# Reading a nanobody interface on an HxlR-type helix-turn-helix protein

The surface this nanobody covers spans helices, strands and a proline-rich loop, mixing hydrophobic side chains with positively charged ones. It belongs to an HTH hxlR-type domain-containing protein from Bacteroidales.

Target sequence: MDDTHYREAICPACGIIDRFGDKWSLRILFLLHQKGTLRFNELLRNTPNVSQKMLATALKKLEADKLVNRKLYPEIPPKVEYSLTSLGKSLMSPLDGIIQWALEHSDEILEHRQKTEKQKRV

Starting nanobody: QLQLVESGGGLVQAGGSLRLSCTASGSFDYMGWFRQGPGKEREFVASINTVFDEKYYVDSVKGRFTISRDNAKNTLYLQMNSLKSEDTAVYYCAAVPAGGDDEFDHWGKGTRVTVSS

Folding the sequences together gives this model.
């Protein structure tokens, strides 16, 4: 890949990654990957410290980017289910790789971070 | 004990209008209105998804009733226009708690609406 082609590929990828790369969106993706189909309140109960508003915002983004499907059944109240799309499922393998890297290097990273934070306080 | 308080009921002439209010506390996924006419079972009227602002109506009230919510006051409204005698009922505010079982399990005491011919 020449230098020009690489730069063009990196720019659009950053825009895509920024939208799913926050902690709430990542937690939703992994939760749906693990459990399959969930309702809004199931997601809320399984995502500690998230507010309804934060969860809804993340779900709207993931749906808009075709990573999560929202299906409404006309009941009273309406039954709404969330699941990964095929595109969303295809993202989970790369994400698993990033998670494994983070787990493998976490002691090293956290130790250095702690050392850096102590030096700033002094 | 009471988390939902309705108001705004009364006597109105056919073709008239009323606005019902329901003051609530807590976080809810859905808020809605049900009604029970004389000798009838309680029936669904309208609901709103408080998170996505999605509104649902029973067919018999579409175009005549409007459900809305004031987020700042945590207050649910039902604007009832072009009222008919068959709209005569006790109207109940109901809610689906956030993080709960996805069922309407919080209810107000009701407010009576009478539509005269």

Every structure and outcome here is predicted by computation, and none is measured. Residues are numbered sequentially along each chain, not by an antibody scheme. Each mutant is made from the working design, the best so far, and compared with it.

## G100→S

The binder's G100 hydrogen-bonds through its backbone to the target's R45. What happens when it gains the small side chain of serine?

The calculation strongly disfavors the change and finds no reliable placement for the nanobody. The loop may need a backbone shape, or a close approach to R45, that only glycine allows.

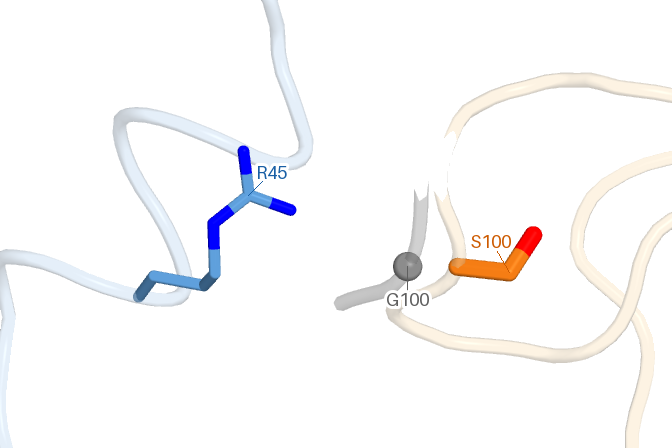
G100→S beside the target's R45, with the old side chain gray, the new one orange and target residues blue. The close-ups each come from a single predicted structure, whose polar contacts are dashed; a bond that most other predictions lack is treated as absent in the text.

## Y30→A

The binder's Y30 rests against the target's P77 and P78. How does alanine fare in its place?

It is predicted to impair binding, and the bound arrangement becomes uncertain. Aromatic rings stack well on prolines, and a lone methyl group probably leaves this pair uncovered.

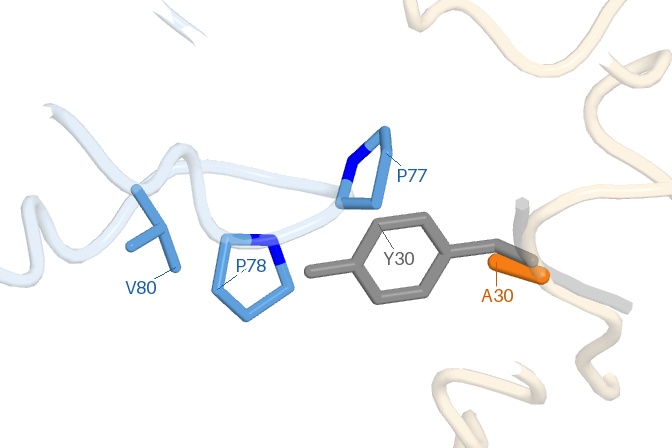
Y30→A with the target's P77, P78 and V80.

## F104→V

On the same target loop, I76 and P77 meet the binder's F104. What comes of using valine, also hydrophobic but smaller?

Expect it to hurt badly. No convincing complex emerges, plausibly because a short, branched side chain cannot span both residues.

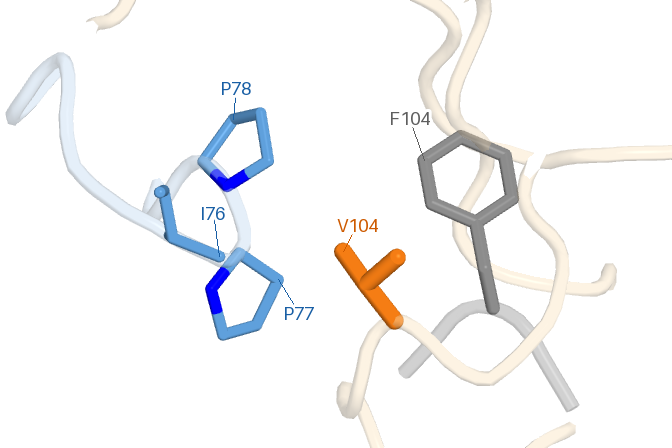
F104→V with the target's I76, P77 and P78.

## Y30→F

Suppose the binder's Y30, lying on the target's two prolines, loses only its hydroxyl. Does that matter?

Predicted binding is about the same, and the working design keeps tyrosine. F30 still covers P77 and P78. Taken with the alanine mutant, this suggests that the ring does the work.

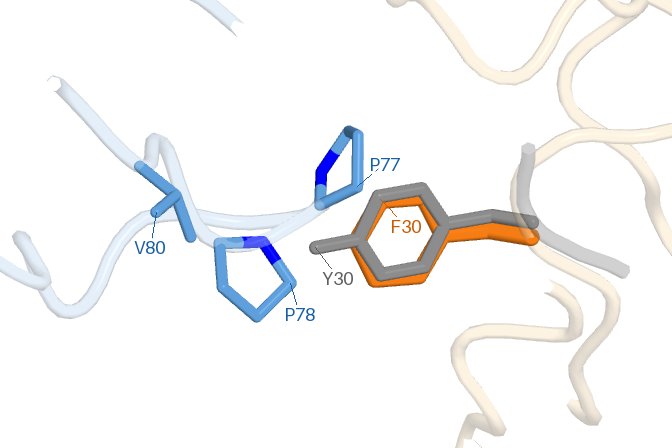
Y30→F near the target's P77, P78 and V80.

## F52→L

The binder's F52 sits against F40, A56 and K60 on the target's helices. What does leucine do here?

A large loss of binding is predicted, with no dependable model of the complex. Leucine is hydrophobic too, but probably lacks the broad, flat face needed to cover this patch.

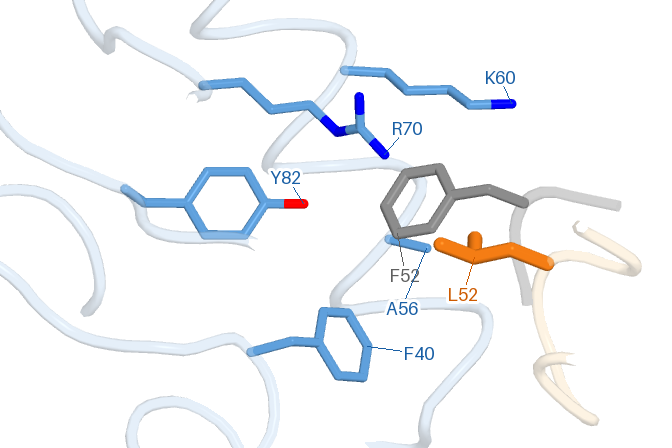
F52→L among the target's F40, A56, K60, R70 and Y82.

## D102→N

The binder's D102 lies against the target's R39, forms a salt bridge with it and hydrogen-bonds to N41. How does asparagine, similar in shape but neutral, compare?

It is heavily disfavored by the calculation, which cannot place the mutant with confidence. An amide can hydrogen-bond but cannot form a salt bridge, so the missing charge is the likely cause.

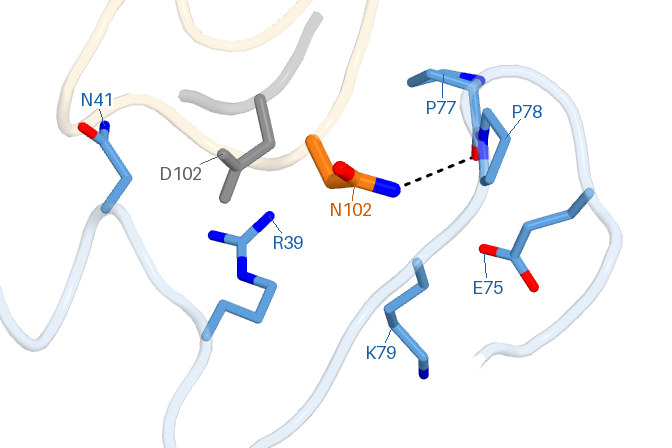
D102→N with nearby target residues, including R39 and N41.

## V96→L

The binder's V96 touches the target's P77. What follows from leucine's extra carbon?

The change is expected to hurt, and the nanobody's position is left in doubt. The binder's Y30 and F104 also meet P77, so there may be little room for a longer side chain.

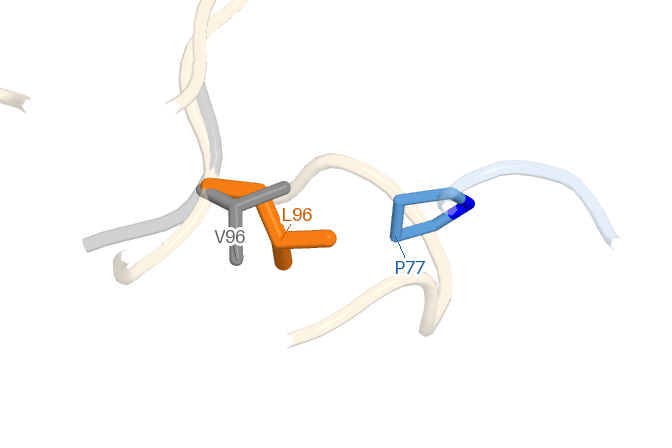
V96→L beside the target's P77, with the mutant laid onto the earlier design's pose.

## D105→T

The binder's D105 has no consistent partner on the target. What is the effect of trading it for threonine?

The calculation is essentially indifferent, so aspartate stays. T105 finds no lasting contact either. The binder's D102 loses its packing against the target's R39 but keeps the salt bridge, which fits the idea that charge matters most there.

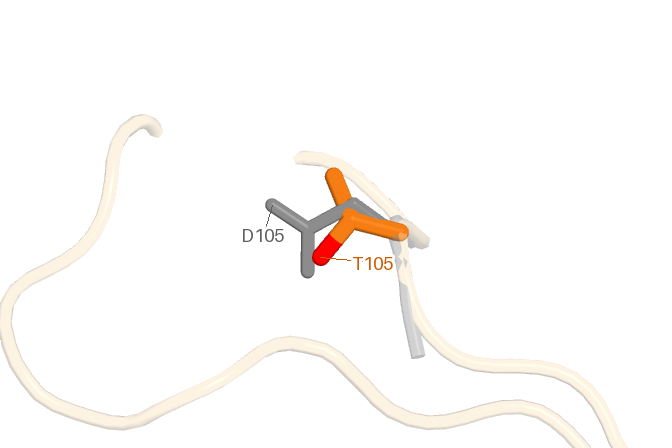
D105→T, with no target residue close enough to draw.

## F52→G

What if the binder's F52, in contact with the target's F40, A56 and K60, has no side chain at all?

Glycine is predicted to impair binding severely, and no trustworthy complex results. It presumably leaves the hydrophobic patch bare while loosening the binder's loop.

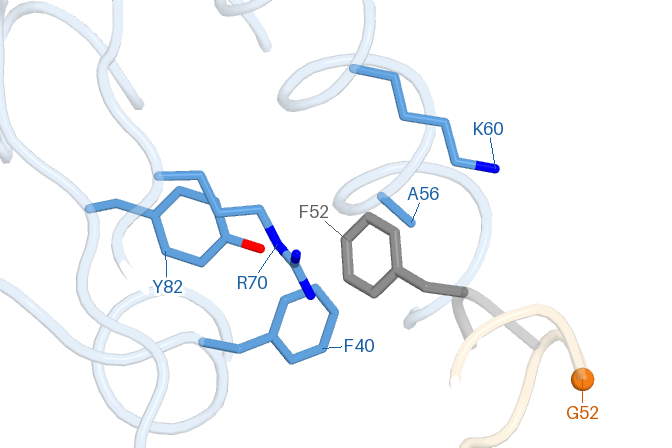
F52→G laid onto the earlier design's pose, with target residues including F40, A56 and K60.

## G100→Y

The binder's G100 reaches the target's R45 with its backbone alone. How does a tyrosine ring fare beside that arginine?

The mutant is strongly disfavored by the calculation and has no clear binding mode. With both small serine and large tyrosine faring poorly, the likely requirement is glycine itself.

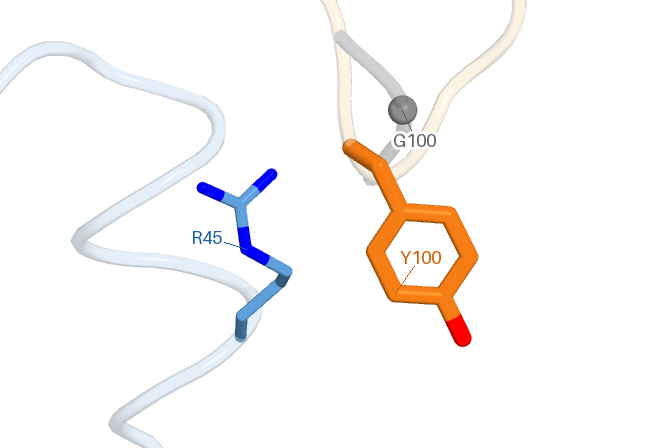
G100→Y beside the target's R45.

## F28→T

The binder's F28 also uses its backbone, hydrogen-bonding to the target's Q52. What happens when its ring gives way to threonine?

This is predicted to improve binding, and T28 enters the working design. The backbone bond persists, while the neighboring D29 loses its hydrogen bonds to the target's N41 and Q52 and leans against N41 instead. The loop may settle more comfortably, though these contacts do not clearly explain the gain.

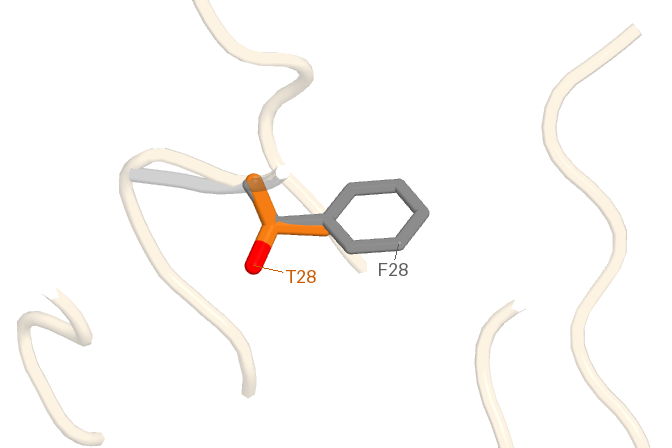
F28→T, with no target residue near enough to be shown.

## F52→M

Methionine is long and flexible. How does it compare with the binder's F52 against the target's F40, A56 and K60?

It is expected to hurt greatly, and the nanobody cannot be reliably positioned. Leucine, glycine and methionine together suggest that this patch needs the size and shape of an aromatic ring.

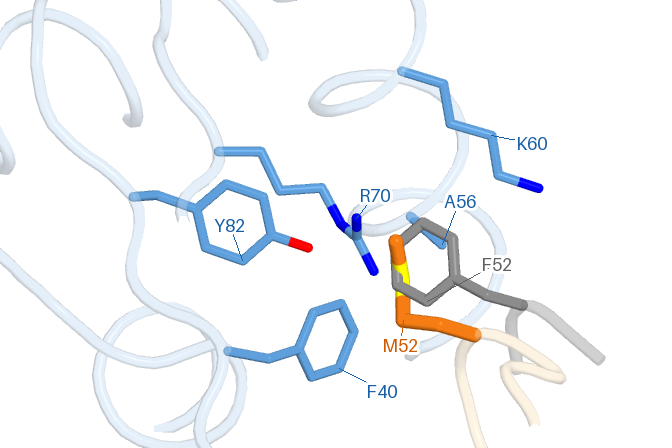
F52→M with surrounding target residues, including F40, A56 and K60.

## E103→K

The binder's E103 only grazes the target's P77. What does reversing its charge do?

The calculation strongly favors lysine, which is carried forward. K103 makes the same glancing contact, so direct interactions do not account for the result. An effect on the binder's own loop conformation is one possibility.

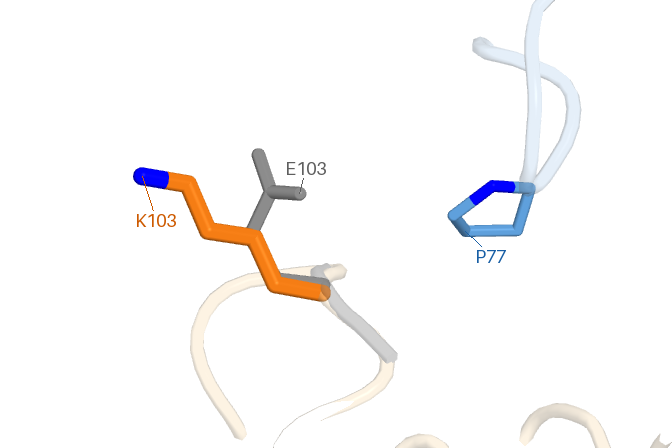
E103→K near the target's P77.

## D29→P

The binder's D29 now leans on the target's N41. What comes of putting a rigid proline there?

Predicted binding falls sharply, and the change is dropped. P29 meets the target's F40 instead, and the binder's V51 and Y56 pick up contacts with the target's A56 and L72, respectively. However, T28 loses its backbone bond to the target's Q52. Proline's constrained backbone may distort the loop at a cost the added packing cannot repay.

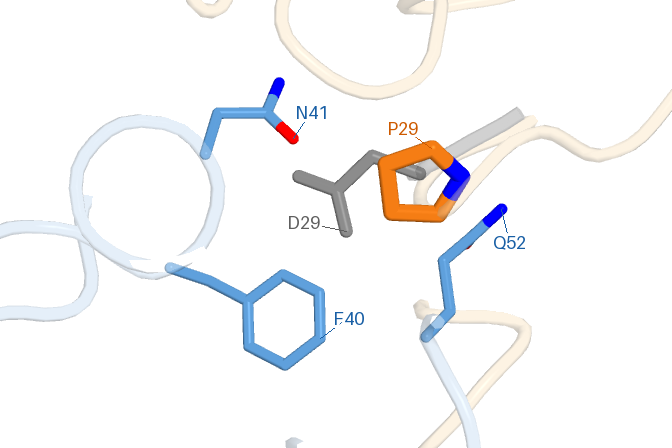
D29→P with the target's F40, N41 and Q52.

## D29→L

And if the binder's D29, still against the target's N41, becomes leucine?

This change is expected to help, and it joins the working design. L29 keeps the contact with N41 and also reaches the target's F40. It probably supplies hydrophobic packing without proline's backbone restriction.

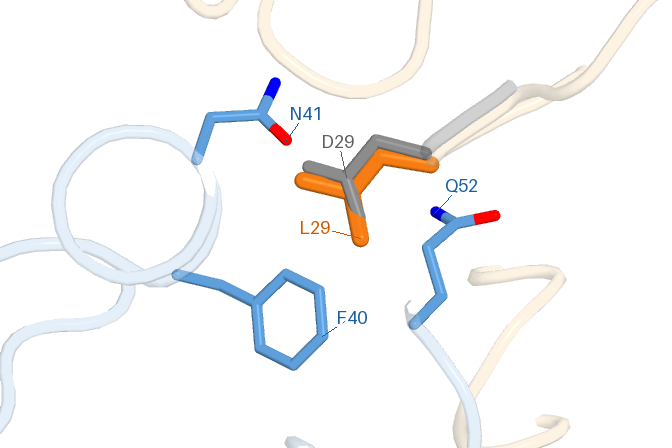
D29→L with the target's F40, N41 and Q52.

## F104→V again

The binder's F104 still spans the target's I76 and P77, but now has lysine as a neighbor. How does valine fare in this setting?

Once more it is strongly disfavored by the calculation, so phenylalanine stays. V104 touches P77 but misses I76, and the binder's V96 loses its own contact with P77. The large ring seems both to cover the target loop and to support the packing around it.

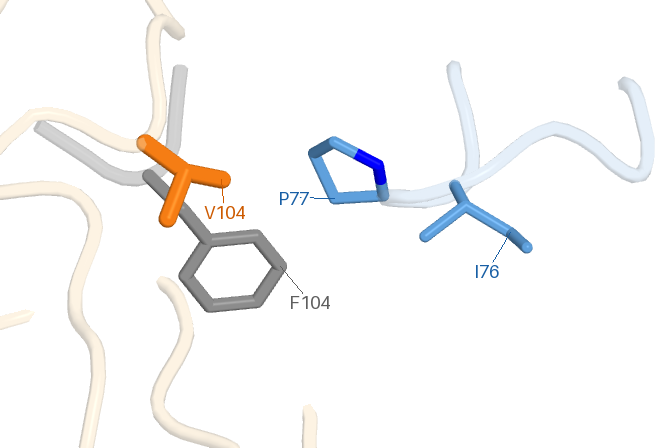
F104→V with the target's I76 and P77.

## What the target asks of a binder

The best design overall carries F28→T, D29→L and E103→K. It has a confidently modelled interface and is predicted to bind far better than the start.

Final nanobody: QLQLVESGGGLVQAGGSLRLSCTASGSTLYMGWFRQGPGKEREFVASINTVFDEKYYVDSVKGRFTISRDNAKNTLYLQMNSLKSEDTAVYYCAAVPAGGDDKFDHWGKGTRVTVSS

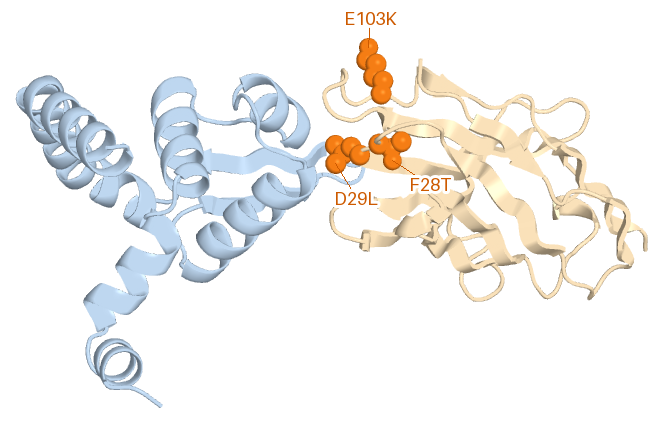
The whole final complex, with the target pale blue, the binder pale orange and side chains that differ from the start as orange spheres.

The predictions favor aromatic rings on two hydrophobic areas. On the target's helices, the binder's F52 covers F40, A56 and K60, with V51 and L29 also meeting F40. On the target's I76–P78 loop, they favor F104, tyrosine or phenylalanine at binder position 30, and valine over leucine at 96.

The favored polar contacts are a negative charge at binder position 102 for the target's R39, glycine at 100 for its R45, and a backbone at 28 able to reach its Q52. The binder's E54 also pairs with the target's R70, though no mutant tests this. T28 and K103 are preferred for reasons the contacts leave open.

The calculation argues against replacing the rings at binder positions 30, 52 and 104 with smaller side chains, neutralizing D102, adding a side chain at 100 or placing proline at 29.